# Tuning a minibinder against Brevibacillus FbpA

How do you grip a surface where acidic and basic side chains crowd around a few hydrophobic ones? Every polar group a binder covers gives up some water and needs a partner in return. That is the problem posed by this site on the Fur-regulated basic protein FbpA from Brevibacillus.

Target sequence: MTEQEWSLLARLGYRLEDGKVKHLKLGIVLEVEDFSGFDSLSALEAYAKERLRTHCLLKQKKRNSSE

Starting minibinder, 94 residues: SRAERILKSLRKILKAAKGDEQFGDIRDSIEDLIKRVKKGESWEKIKKTLKLLEDIAEKEIAYLEKRAKGNPRLEKNLKNFKIIKKIIKKILNN

Backbone model:
């Protein structure tokens, strides 16, 4: 991944730790390959944001439905 | 019964969603859904979660189809997301 791609992920709260891409605030752990192969920085950003929205949505829906 | 058919299908989804952190959120949601079906939660509530999971799988498929070519891990994950989506569709259509 390029410096520009890492800067983008860092702004969204992702960090490279122990060879994995982690979002420590939300507890998401992914592989570097999960963020590779996109045609543009915009495509990468859209995916990285969608992962965050999906994670939060599922955690919220799980909590609300279980109660 | 419908609940037993749903449980069998949810367990098949767990098999397809193993071995990779890319499935982590789906796995967690399916494990929770199994508990909810066992507790007798209404079909309407179960259906809402399944529709959400189907939409999520469809989005993951779309992202993977653009970039999985030539990447064995991503190709495997693409195949497994397609299996997951197919099983969810069968649950929702029956």
């Amino acid at each position: 991944m390029t410096e520009q791609e890492w800067s983008l992920l860092a702004r969204l709260g992702y960090r490279l730790e122990d060879g994995k891409v982690k979002h420590l605030k939300l507890g998401i752990v992914l592989e570097v390959e999960d963020f590779s192969g996109f045609d543009s920085l915009s495509a990468l950003e859209a995916y990285a944001k969608e992962r965050l929205r999906t994670h939060c949505l599922l955690k919220q829906k799980k909590r609300n439905s279980s109660e | 019964s419908r609940a037993e058919r749903i449980l069998k299908s949810l367990r098949k989804i767990l098999k397809a969603a193993k071995g990779d952190e890319q499935f982590g959120d789906i796995r967690d949601s399916i494990e929770d859904l199994i508990k909810r079906v066992k507790k007798g939660e209404s079909w309407e509530k179960i259906k809402k979660t399944l529709k959400l999971l189907e939409d999520i799988a469809e989005k993951e498929i779309a992202y993977l189809e653009k970039r999985a070519k030539g990447n064995p891990r991503l190709e495997k994950n693409l195949k497994n997301f397609k299996i997951i989506k197919k099983i969810i569709k069968k649950i929702l259509n029956n």

All structures and binding effects here are computed, so experiments might tell a different story.

## Round 1: R73Y

R73Y is predicted to bind far worse than the start. On the binder's fourth helix, Arg73 rests against target Glu31 and forms salt bridges with Glu33 and Asp34. Tyrosine has no positive charge to offer this acidic patch, which may be why the model finds no reliable binding mode.

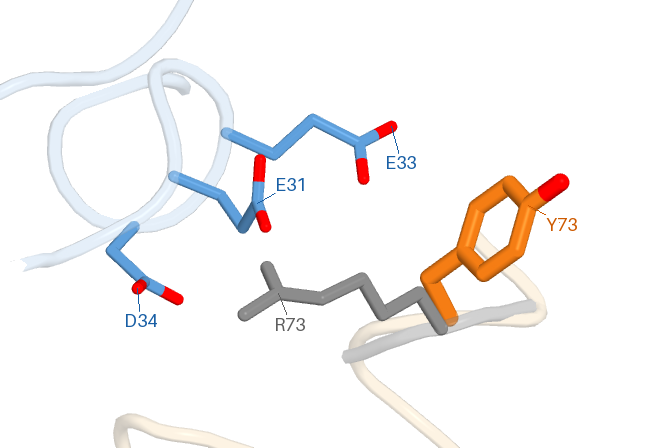
R73Y overlaid on the earlier pose, with the old side chain gray, the new one orange, and target Glu31, Glu33 and Asp34 blue. Dashes in these pictures mark polar contacts in a single prediction; the text follows the consensus of the predictions, so the two can differ.

## Round 2: E21L+L52Y+K59E+Y63H

E21L+L52Y+K59E+Y63H is expected to reduce affinity sharply, and its placement is uncertain. Binder Lys59 normally pairs with target Glu50, so glutamate there probably brings repulsion. Binder Tyr63's packing against target Phe38 and Tyr47 is also at risk, but no single mutation can be blamed.

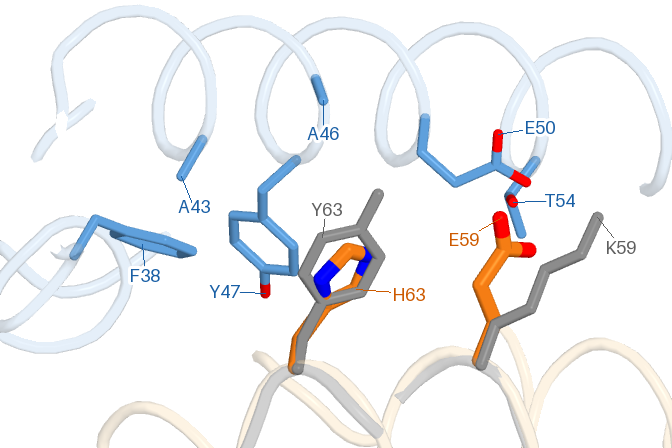
Y63H and K59E on the earlier pose, near target Phe38, Tyr47 and Glu50.

## Round 3: R36D

R36D leaves predicted binding about the same and is not kept. Binder Arg36, in helix 2, touches target Ser65, while aspartate finds no steady partner. Binder Arg67 also loses hydrogen bonds to the target backbone at Glu33 and Ser36. Tolerance of a charge reversal suggests that position 36 is peripheral.

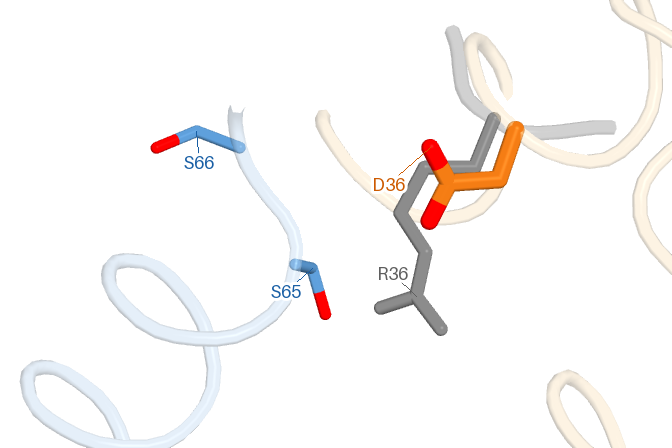
R36D beside target Ser65 and Ser66.

## Round 4: E60R

The predicted effect of E60R is strongly negative. Glu60, in the binder's third helix, forms a salt bridge with target Arg51. Arginine would set like charges face to face, a plausible reason why the variant does not dock convincingly.

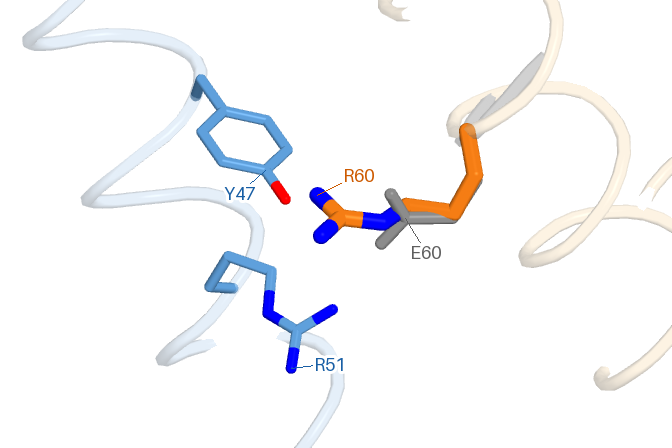
E60R on the earlier pose, with target Tyr47 and Arg51.

## Round 5: E21M+R67D+N71Y+R73K

E21M+R67D+N71Y+R73K is much less likely to bind, by the model, which cannot place it reliably. Binder Arg67 hydrogen-bonds to the target backbone at Glu33, Asp34 and Ser36, and binder Asn71 to target Glu33. Aspartate lacks arginine's reach and donor groups, though any of these mutations could contribute.

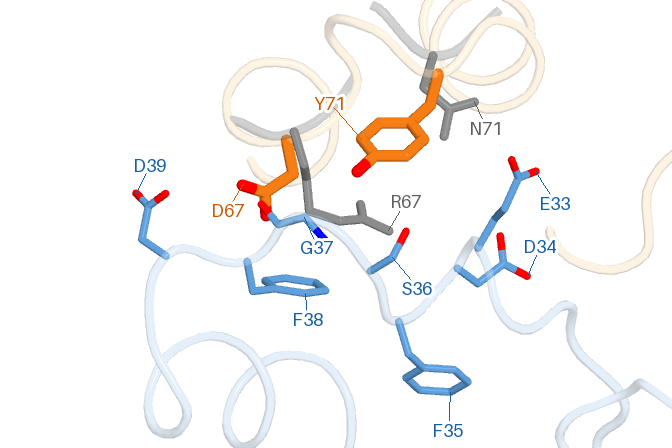
R67D and N71Y on the earlier pose, along target Glu33 through Asp39.

## Round 6: E21N

E21N is predicted to bind better and becomes the best design so far. In helix 2, binder Glu21 pairs with target Lys20 but also sits near the like-charged Glu31. Asparagine gives up the salt bridge, stays against target Val29 and hydrogen-bonds to Glu31. Turning a repulsion into a hydrogen bond seems worth the trade.

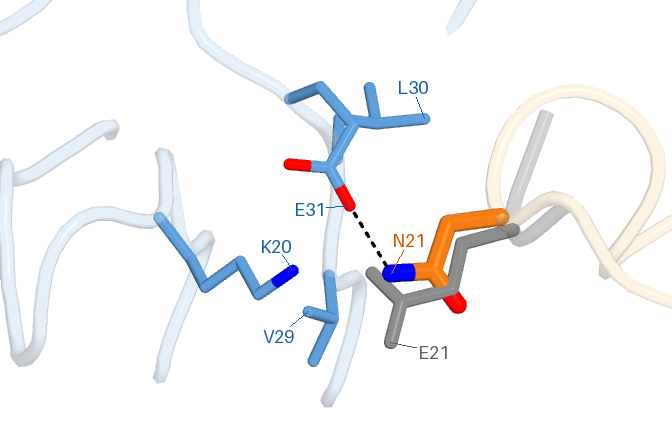
E21N among target Lys20, Val29, Leu30 and Glu31.

## Round 7: L53Y+I56W+K59H+Y63E

Adding L53Y+I56W+K59H+Y63E is expected to reduce affinity greatly, and no dependable complex emerges. Binder Leu53 and Ile56 both lie against target Leu58, where large aromatic rings may not fit. The set also replaces the binder's partners for target Glu50, Phe38 and Tyr47, so the causes cannot be separated.

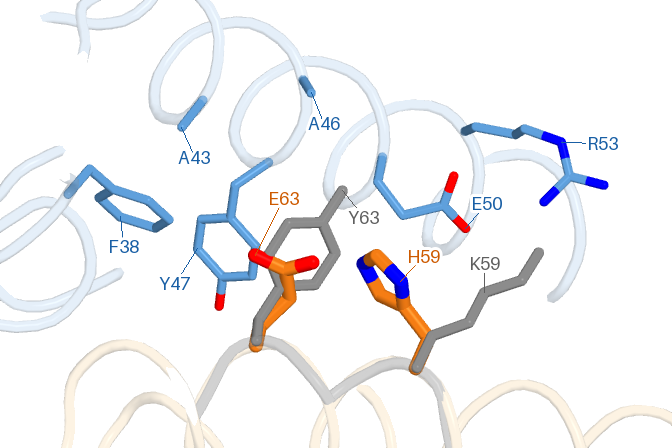
K59H and Y63E on the earlier pose, near target Phe38, Tyr47, Glu50 and Arg53.

## Round 8: E60H

E60H is predicted to bind worse than the best design so far. Binder Glu60 now hydrogen-bonds to target Tyr47 as well as pairing with Arg51, whereas histidine only leans on Arg51. A mostly neutral ring would lose the attraction without adding repulsion, consistent with a milder penalty than arginine's.

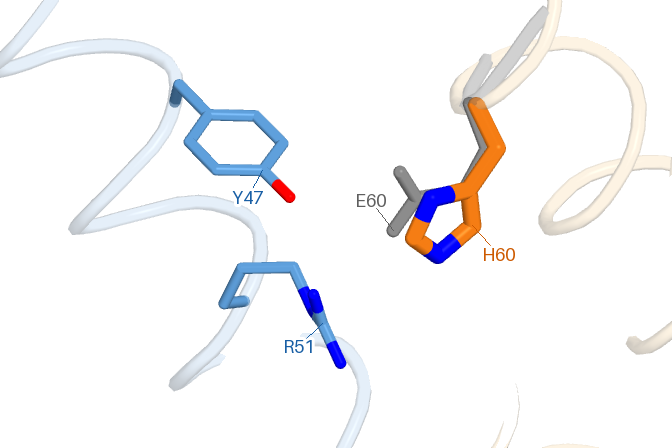
E60H next to target Tyr47 and Arg51.

## Round 9: R73K

R73K has a large negative predicted effect. Lysine keeps the charge that binder Arg73 presents to target Glu33 and Asp34, yet the model cannot settle on a complex. Charge alone therefore looks insufficient. Arginine's longer reach and broad guanidinium group may let it span neighboring carboxylates as lysine cannot.

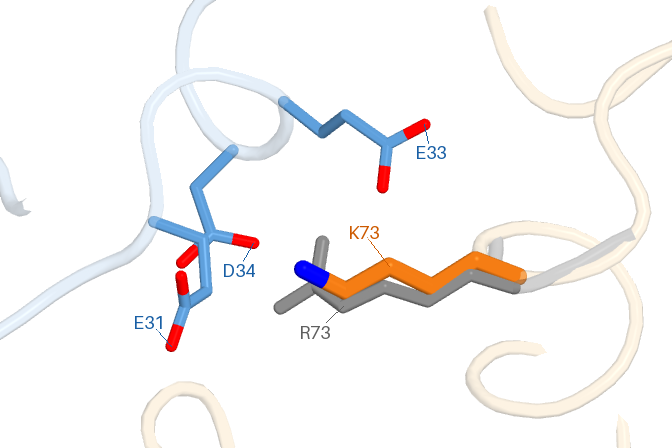
R73K on the earlier pose, facing target Glu31, Glu33 and Asp34.

## Round 10: N21A

With N21A, the design is far less likely to bind, by the model. Binder Asn21's hydrogen bond to target Glu31 disappears, and alanine merely grazes Val29 and Leu30. More distant contacts go too, including binder Glu60's hydrogen bond to target Tyr47. Asparagine apparently contributes more than the absence of a negative charge.

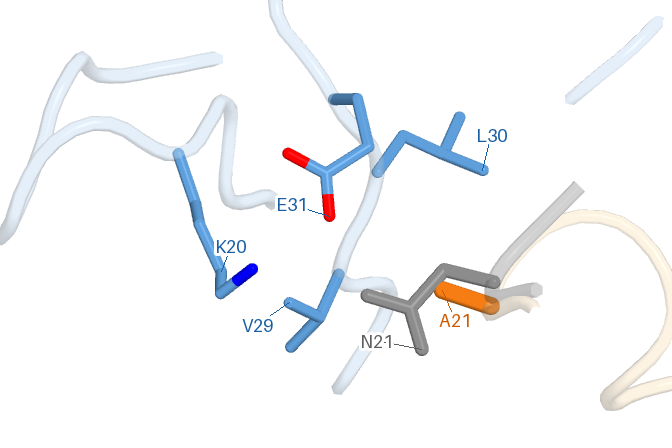
N21A with target Lys20, Val29, Leu30 and Glu31.

## Round 11: Q22K+D25H+Y63V+R67M

Q22K+D25H+Y63V+R67M is predicted to bind much worse, with no trustworthy docked structure. Binder Gln22, Asp25 and Arg67 supply hydrogen bonds to target Tyr47, His55 and the backbone around Ser36, respectively. Methionine's side chain cannot donate such bonds, but its share of the loss is unknown.

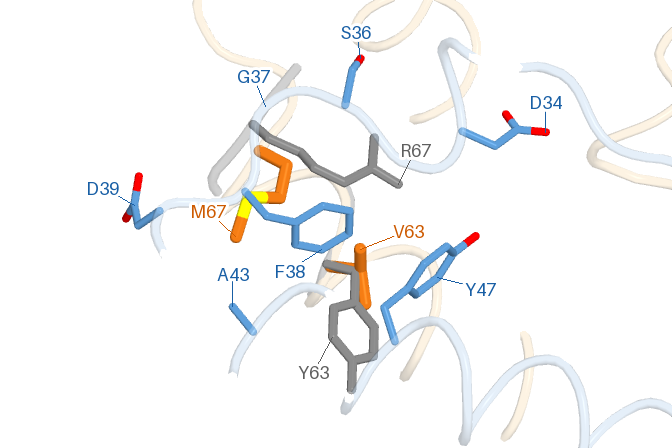
R67M and Y63V on the earlier pose, by target Asp34, Ser36, Phe38 and Tyr47.

## Round 12: S29F+L52M+E60R+N71E

S29F+L52M+E60R+N71E is expected to reduce affinity severely, leaving the binding geometry unresolved. E60R is already very costly alone. In addition, phenylalanine may crowd target Leu58 where binder Ser29 sits, and binder Glu71 would bring an acid close to target Glu33.

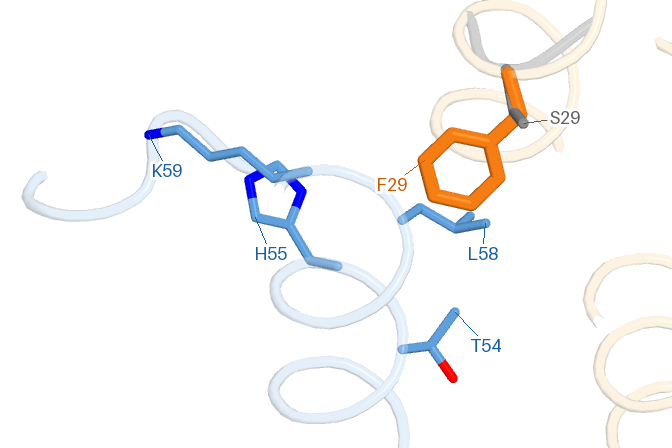
S29F on the earlier pose, near target Thr54, His55 and Leu58.

## Round 13: N71R

N71R is expected to enhance affinity and is carried forward with E21N. This binder loop residue trades a hydrogen bond to target Glu33 for packing against Ser36. Meanwhile, binder Arg73 and Leu74 gain packing with target Glu33, and binder Leu52 with target Leu57. Extra positive charge near the acidic patch may help, although Arg71 forms no salt bridge.

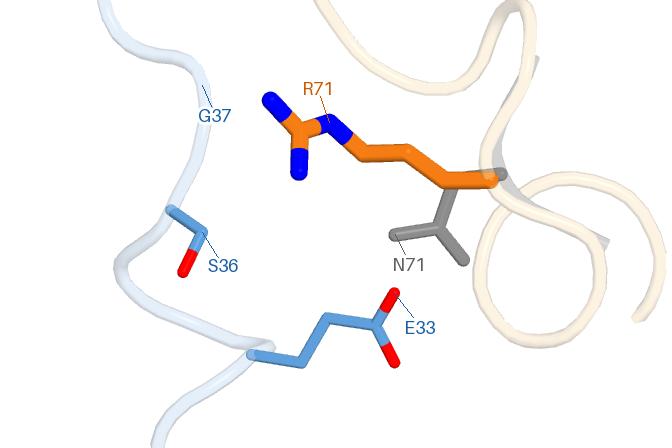
N71R beside target Glu33, Ser36 and Gly37.

## Round 14: Q22I+S29A+E60H+Y63S

The predicted effect of Q22I+S29A+E60H+Y63S is positive, making it the best design so far. Binder Ile22 drops glutamine's hydrogen bonds with target Tyr47 and Arg51, stays against Asp34 and reaches Leu30. Binder Ala29 still meets target Leu58, and binder Asn21 shifts its hydrogen bond to the backbone of target Val29.

In helix 3, binder His60 forfeits the salt bridge to target Arg51, and binder Ser63 touches only target Tyr47. Added nonpolar contact may offset these losses, but no mutation's benefit is isolated. Since E60H is unfavorable alone, it may simply be carried by the others.

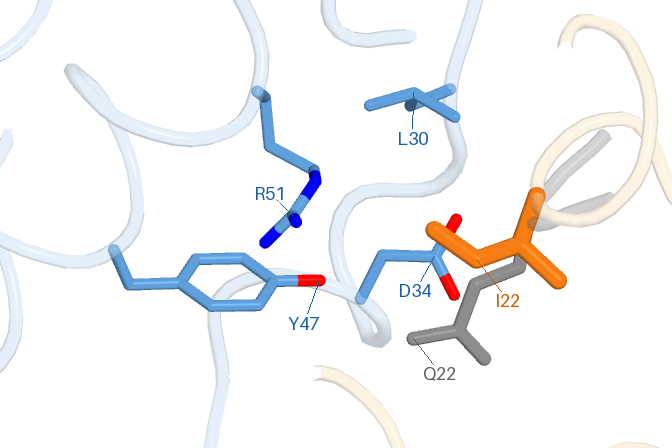
Q22I among target Leu30, Asp34, Tyr47 and Arg51.

## Round 15: I22V+A29I+D32M+L52Q

I22V+A29I+D32M+L52Q is about as likely to bind, by the model, and is not adopted. Binder Val22 keeps target Leu30 but loses Asp34. Binder Ile29 extends to target Lys62, while binder Met32 moves from that lysine to Ser65. Binder Gln52 exchanges packing against target Leu57 and Leu58 for a hydrogen bond to Lys61. Gains and losses may cancel.

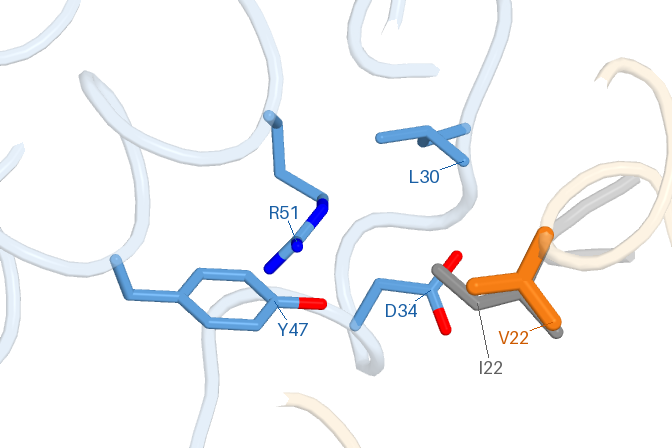
I22V with target Leu30, Asp34, Tyr47 and Arg51.

## Round 16: I22V+K48R+R73W+L74E

I22V+K48R+R73W+L74E is predicted to bind far worse, and its orientation on the target is unclear. In the best design so far, binder Arg73 lies against target Glu31, now without its salt bridges, and binder Leu74 against target Glu33. Removing a base and adding an acid here probably hurts, though the mutations are not tested separately.

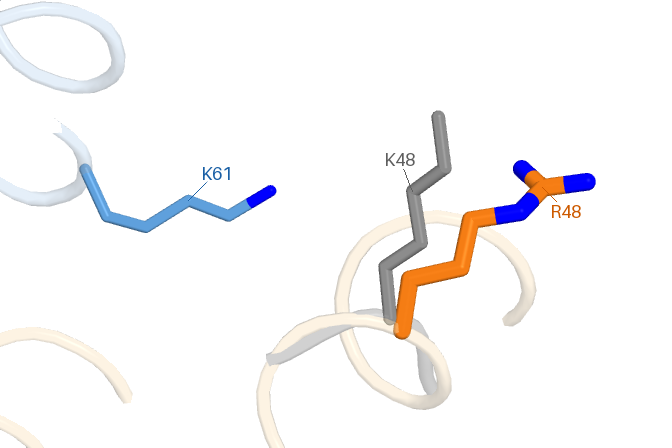
K48R on the earlier pose, beside target Lys61.

## The best design and what the target wants

The overall best comes from round 14. It carries E21N+Q22I+S29A+E60H+Y63S+N71R and is predicted to bind far better than the start, with a confidently modelled interface.

Final sequence: SRAERILKSLRKILKAAKGDNIFGDIRDAIEDLIKRVKKGESWEKIKKTLKLLEDIAEKHIASLEKRAKGRPRLEKNLKNFKIIKKIIKKILNN

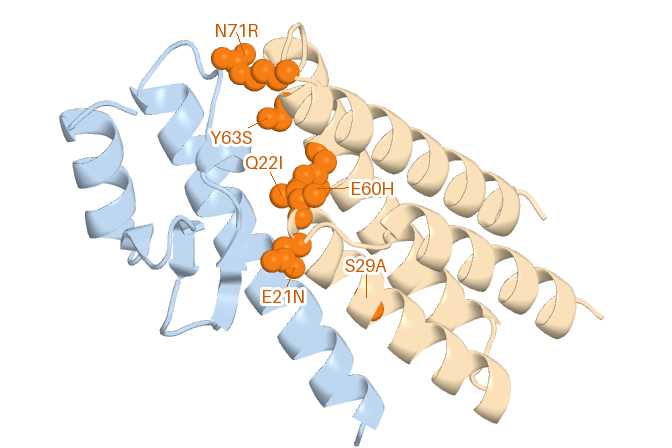
The final complex, with the target pale blue, the binder pale orange and side chains that differ from the start as orange spheres.

Along the target's acidic stretch from Glu31 to Asp34 and the loop beyond, the predictions favor arginine, most clearly at binder position 73 and also at 71. Binder Arg67 holds the target backbone there, though it is only tested in combinations. At binder position 21, they favor asparagine, a neutral hydrogen-bonding residue, over glutamate or alanine.

The modelled nonpolar contacts use aliphatic side chains: binder Ile22 against target Leu30, and binder Ala29, Leu52, Leu53 and Ile56 around target Leu58. Binder Asp25 and Lys59 provide polar partners for target His55 and Glu50. At binder position 60, single mutations favor glutamate, although histidine is accommodated in combination, as is serine at 63. Position 36 appears permissive.

The predictions argue against arginine facing target Arg51, against trimming binder position 21 to alanine, and against replacing binder Arg73, even with lysine. More tentatively, they discourage aromatic bulk around target Leu58 and new acids beside the target's carboxylates.